# Reading a nanobody interface on lipid A deacylase

The surface this nanobody covers on lipid A deacylase from Comamonadaceae is a patch of strands and adjoining loops. The strands present arginines and aspartates side by side, while the loops add prolines and glycines.

Target sequence: MLLSAFFAQRRPFALRTGGVLALLCLAGAQPALAQQPPAGAAADTPSVYLQAGRARGDTDGLTLGVTLPWRSFQHELWGGQLRGYWDVYVSRWSFDAAPGRSGHSTLLGVTPTLRYTPDQGRSPVFWEGGIGATYADKRYVTPDREFSTRFNFASHLGVGLQFGQRRQHELALRVQHVSNASIKKPNPGNNFVQLRYAMHF

Starting nanobody: EVQLVESGGGVVQPGGSLRLSCAASGFLFFLSAMSWVRQAPGKGPEWVSRITSDGEFTYYADSVKGRFTISRDNSKNTLYLQMNSLRPEDTALYYCARWLRFFGIDDSSSQGTLVTVSS

All structures and binding changes here are a computational model's predictions, not observations. Residues are numbered sequentially along each chain, not by an antibody scheme. Each variant is built on and compared with the running best, initially the starting nanobody.

## Aspartate in place of Arg50, lysine in place of Ile105

Problem: If we introduce these substitutions, should we expect the binder to improve?

Solution: No, expect a steep decline. Binder Arg50 only grazes the target around Asp96, and binder Ile105 has no lasting contact. The variant cannot be placed reliably, but repulsion between the new aspartate and target Asp96 is plausible.

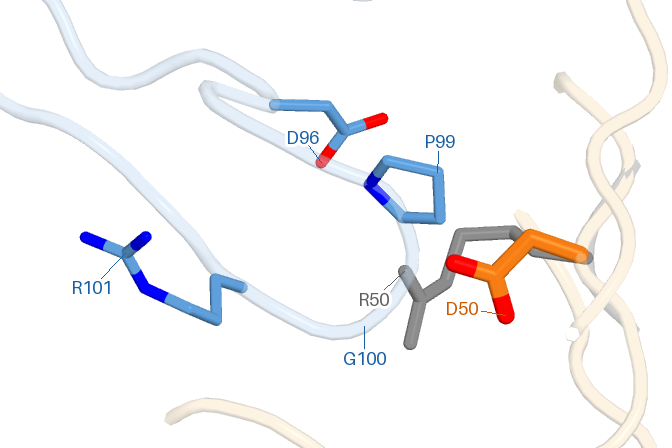
Aspartate (orange) in place of Arg50 (gray), overlaid on the earlier pose, with target Asp96, Pro99, Gly100 and Arg101 (blue). The close-ups each come from a single predicted structure, whose polar contacts are dashed; some don't hold up in repeat predictions, and the text doesn't count them.

## Lysine in place of Arg101, asparagine in place of Gly104

Problem: What happens to binding with this pair?

Solution: Predicted binding stays put, so we keep the start. Binder Arg101 forms salt bridges with target Asp58, Asp60 and Asp96; lysine keeps the packing but bridges only Asp60. In a shifted pose, both new residues hydrogen-bond to target Ser102, which may compensate.

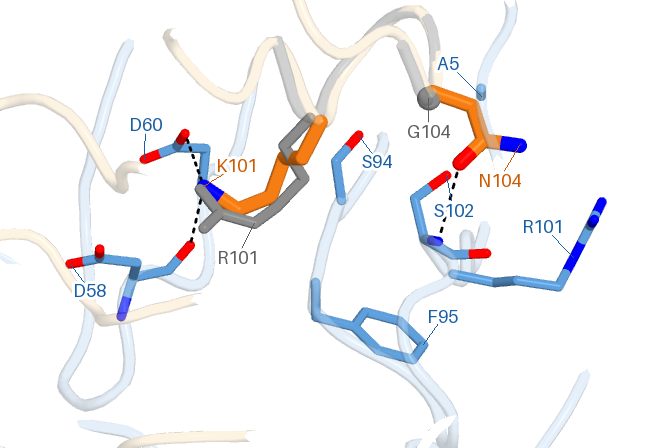
Lysine in place of Arg101 and asparagine in place of Gly104, in the new pose, with target Asp58, Asp60 and Ser102.

## Histidine in place of Ser53, serine in place of Phe103

Problem: Is this a gain-of-affinity pair?

Solution: No, predicted affinity falls sharply. Binder Ser53 hydrogen-bonds to target Asp58 through backbone and side chain, while binder Phe103 brushes target Ser102. Histidine may fit poorly in serine's small space, though no dependable pose emerges to show it.

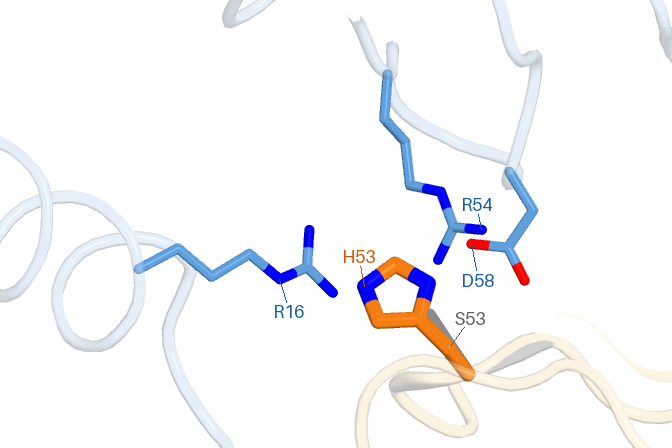
Histidine in place of Ser53, overlaid on the earlier pose, with target Arg54 and Asp58.

## Aspartate in place of Gly55, lysine in place of Tyr59

Problem: Does the binder attach better after these substitutions?

Solution: No, it is predicted to attach less well, and its position is uncertain. Binder Gly55 has no stable contact, but Tyr59 rests against target Pro143 and hydrogen-bonds to target Asp144. Losing that ring may be the cost.

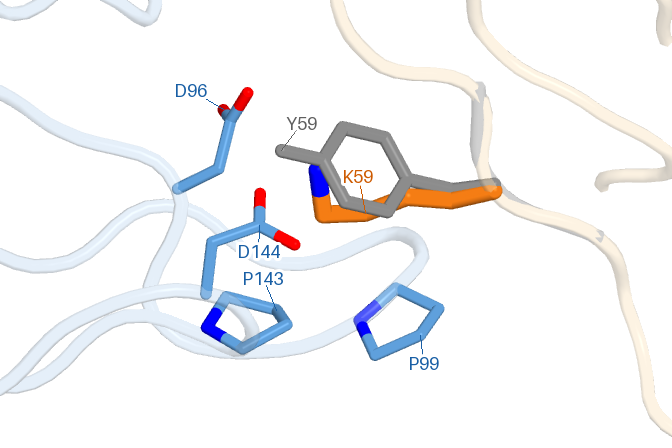
Lysine in place of Tyr59, overlaid on the earlier pose, with target Pro143 and Asp144.

## Isoleucine in place of Asp54, proline in place of Phe102

Problem: Should we expect an improvement here?

Solution: No, expect no meaningful change; neither substitution is kept. Binder position 54 still has no steady partner. Proline preserves the backbone hydrogen bond to target His104, suggesting the phenyl ring is dispensable. As the pose shifts, binder Glu56 trades its salt bridge with target Arg56 for a hydrogen bond to target Gly57.

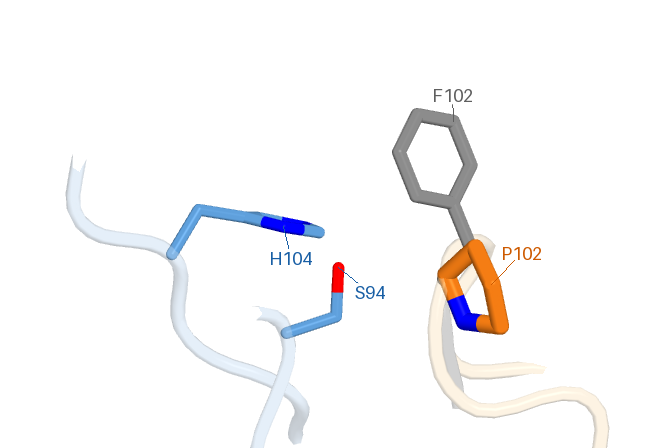
Proline in place of Phe102, in the new pose, with target Ser94 and His104.

## Isoleucine in place of both Leu31 and Arg101

Problem: Suppose we introduce both isoleucines: what happens to binding?

Solution: Predicted binding decreases greatly, leaving no trustworthy pose. Binder Leu31 bonds to target Arg54 through its backbone, which isoleucine could also do. Isoleucine cannot reproduce binder Arg101's salt bridges, making that the likelier loss.

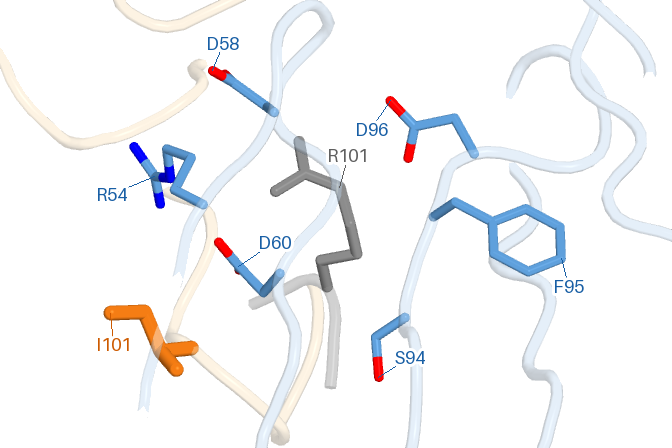
Isoleucine in place of Arg101, overlaid on the earlier pose, with target Asp58, Asp60 and Asp96.

## Asparagine in place of Tyr59, histidine in place of Arg101

Problem: Do these substitutions raise affinity?

Solution: No, they reduce predicted affinity. The pose is unsettled, so we can only infer that asparagine covers target Pro143 less well than tyrosine, and that short, mostly neutral histidine serves the target's aspartates poorly.

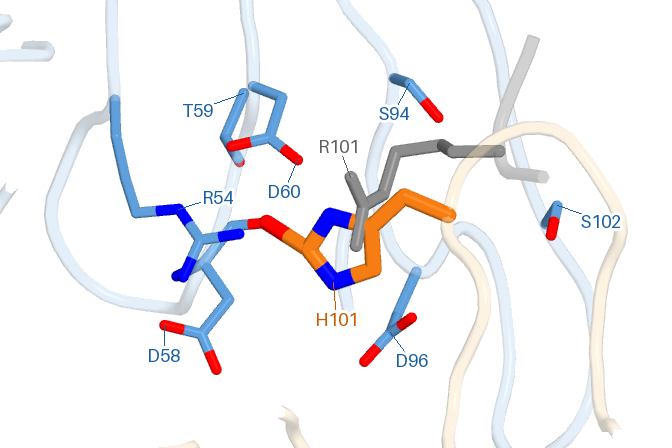
Histidine in place of Arg101, with target Asp58, Asp60 and Asp96.

## Methionine in place of Arg101, glutamine in place of Phe102

Problem: Would you say this variant attaches better?

Solution: No, it is predicted to attach far less well, with no reliable placement. Binder Phe102 bonds to target His104 only through its backbone, so suspicion falls on methionine, which is long but offers the target's aspartates no charge.

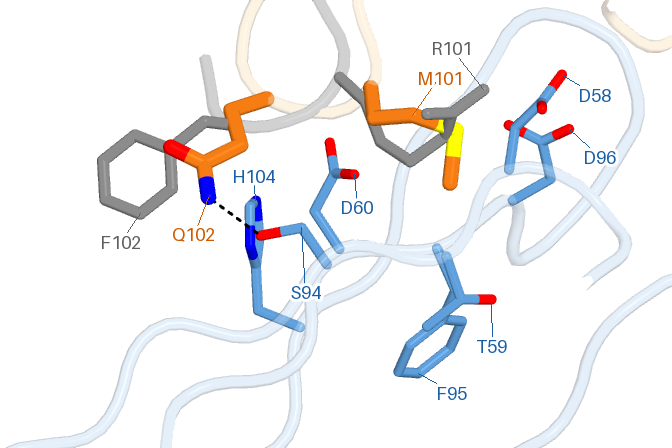
Methionine in place of Arg101 and glutamine in place of Phe102, with target Asp58, Asp96 and His104.

## Arginine in place of Ala33, leucine in place of Asp106

Problem: If we make these substitutions, should the binder improve?

Solution: No, expect a decline. Binder Ala33 just reaches target Asp58, and binder Asp106 has no persistent contact. Arginine may be too bulky despite its complementary charge, but the pose is too uncertain to tell.

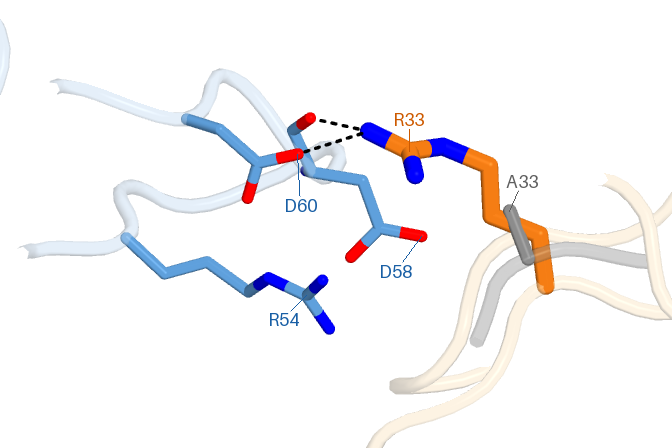
Arginine in place of Ala33, with target Arg54, Asp58 and Asp60.

## Serine in place of Ala33, tyrosine in place of Trp99

Problem: What does this pair do to binding?

Solution: Predicted binding increases, and this becomes the running best. Serine's small hydroxyl turns a glancing contact with target Asp58 into a hydrogen bond. Tyrosine gives up tryptophan's bond to target Asp96 and its packing against target Arg101 and Ser102.

Meanwhile, binder Tyr59 gains packing against target Pro99, and binder Arg101 loses both its bridge to target Asp60 and its unfavorable closeness to target Arg54. Serine is a tempting explanation, but the substitutions arrive together.

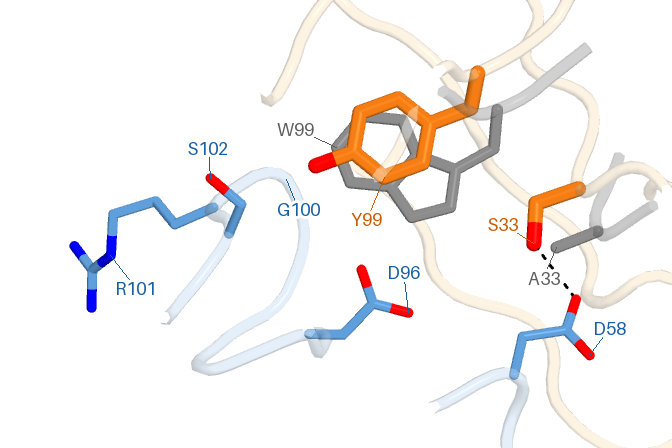
Serine in place of Ala33 and tyrosine in place of Trp99, with target Asp58, Asp96 and Ser102.

## Aspartate in place of Gly104, lysine in place of Ile105

Problem: Is there an affinity gain here?

Solution: No, predicted affinity is about unchanged, and the running best stands. Aspartate lies against target Ser102, which glycine only skims, while binder position 105 remains without a regular partner. Binder Tyr99 gains a hydrogen bond to target Ser102 as binder Tyr59 loses one to target Asp144.

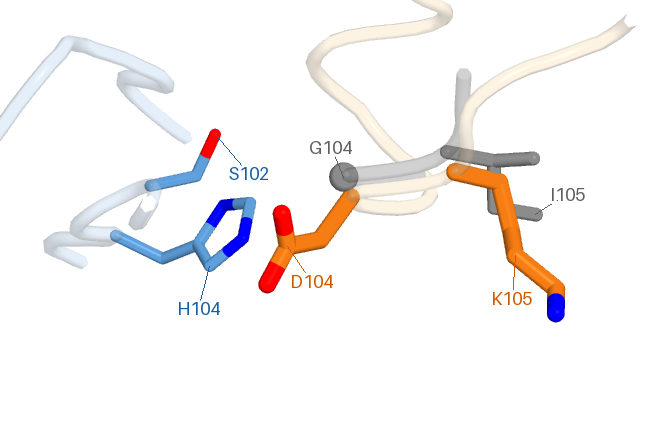
Aspartate in place of Gly104 and lysine in place of Ile105, with target Ser102 and His104.

## Aspartate in place of Arg50, lysine in place of Ile105, revisited

Problem: With Ser33 and Tyr99 in the binder, does this pair make it attach better?

Solution: No, it is predicted to attach far less well. In the running best, binder Arg50 forms a salt bridge with target Asp96. Aspartate puts like charges together there, and the pose shifts. Lysine makes no steady contact and is tolerated in the previous variant, so the charge reversal is probably responsible.

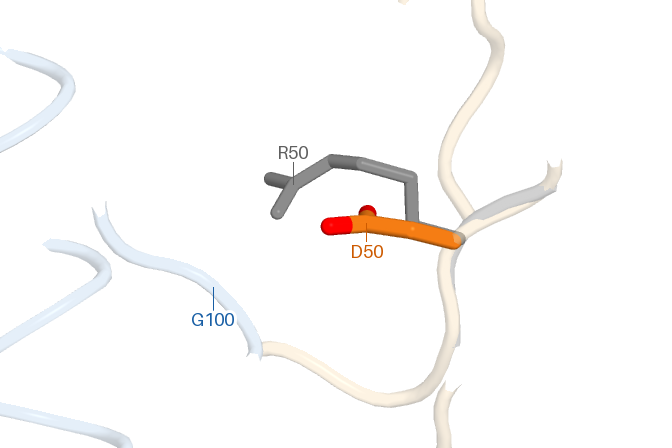
Aspartate in place of Arg50, in the new pose, with target Gly100.

## Alanine in place of Ser33, lysine in place of Arg101

Problem: Should we expect these substitutions to help?

Solution: No, expect a decline. Alanine forfeits the hydrogen bond to target Asp58. In a shifted pose, lysine retains arginine's packing but loses its salt bridges to target Asp58 and Asp96. Either loss could matter.

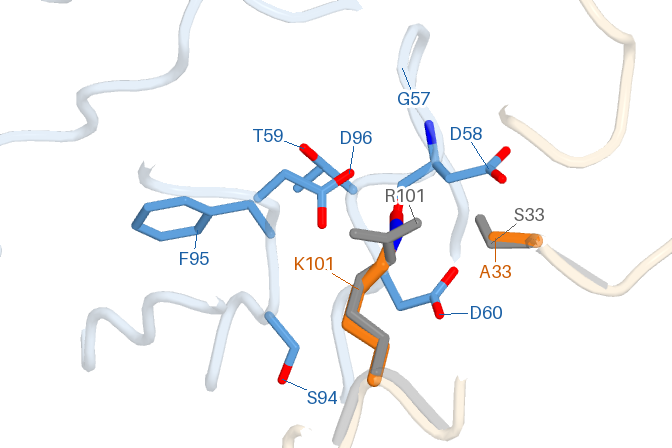
Alanine in place of Ser33 and lysine in place of Arg101, in the new pose, with target Asp58 and Asp96.

## Asparagine in place of Asp54, lysine in place of Ile105

Problem: What happens to binding when we introduce these two?

Solution: Predicted binding increases, and both are carried forward. Neither position holds a steady contact before or after, and binder Tyr59 loses its bond to target Asp144, so contacts do not explain the gain. A more positive binder may suit the target's aspartates, although an earlier variant lacking binder Asp54 shows no gain.

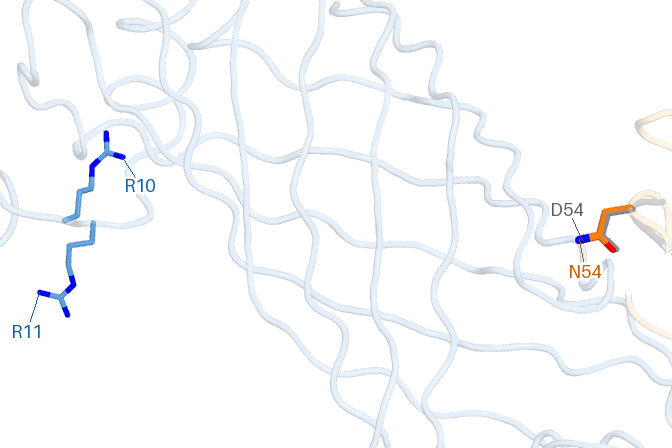
Asparagine in place of Asp54, with target Arg10 and Arg11.

## Asparagine in place of Thr52, histidine in place of Tyr99

Problem: Are these gain-of-affinity substitutions?

Solution: No, they greatly reduce predicted affinity. Binder Thr52 sits against target Gly57 and Asp58; asparagine keeps only the latter. Histidine, like tyrosine, makes only faint contact. Binder Ser33 loses its bond to target Asp58, and binder Tyr59 its packing against target Asp96 and Pro99, suggesting a disturbed fit.

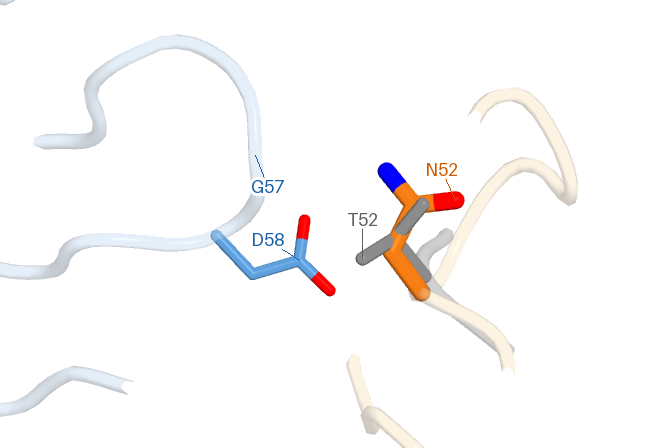
Asparagine in place of Thr52, with target Gly57 and Asp58.

## Phenylalanine in place of Leu31, lysine in place of Arg101

Problem: Can you say whether this binder attaches better than before?

Solution: No, it is predicted to attach less well. Phenylalanine keeps the backbone bond to target Arg54 and adds packing there. Lysine matches arginine's contacts, including the salt bridge to target Asp96. The contacts leave this decline unexplained.

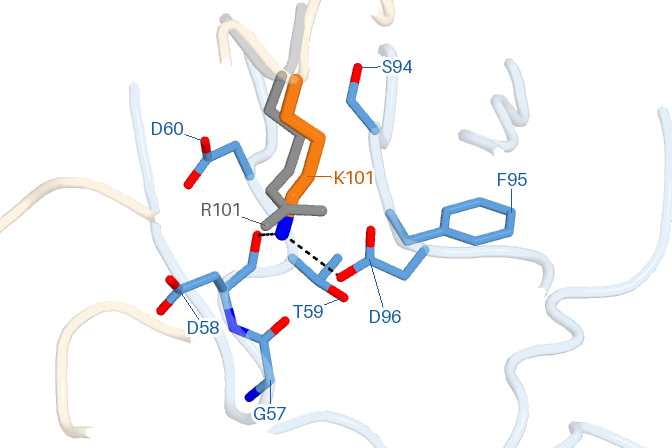
Lysine in place of Arg101, with target Asp58, Ser94, Phe95 and Asp96.

## What the target wants

The overall best carries serine in place of Ala33, asparagine in place of Asp54, tyrosine in place of Trp99 and lysine in place of Ile105. It is predicted to bind far better than the start, with moderate confidence in the modelled interface.

Final nanobody: EVQLVESGGGVVQPGGSLRLSCAASGFLFFLSSMSWVRQAPGKGPEWVSRITSNGEFTYYADSVKGRFTISRDNSKNTLYLQMNSLRPEDTALYYCARYLRFFGKDDSSSQGTLVTVSS

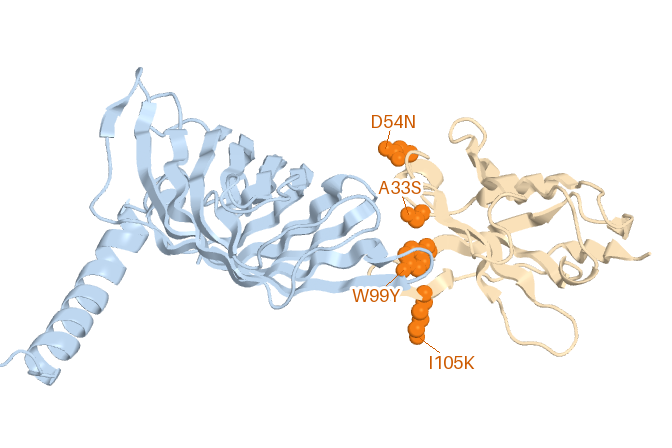
The whole final complex, with the target pale blue, the binder pale orange and the substituted side chains as orange spheres.

The predictions favor a binder organized around target Asp58 and Asp96. Around Asp58, they favor small hydroxyl-bearing side chains: binder Ser33 and Ser53 for hydrogen bonds, and Thr52 for packing. For Asp96, they favor arginine at binder positions 50 and 101; variants with lysine at 101 at best break even. Binder Trp47, Phe57 and Tyr59 lay aromatic rings against the target's loops, and binder Glu56 pairs with target Arg56, though of these only Tyr59 is varied.

The predictions argue against an acid at binder position 50, an uncharged residue at 101, larger side chains at 33, 52 or 53, and losing the ring at 59. Because every substitution comes with a partner, each of these preferences remains an inference.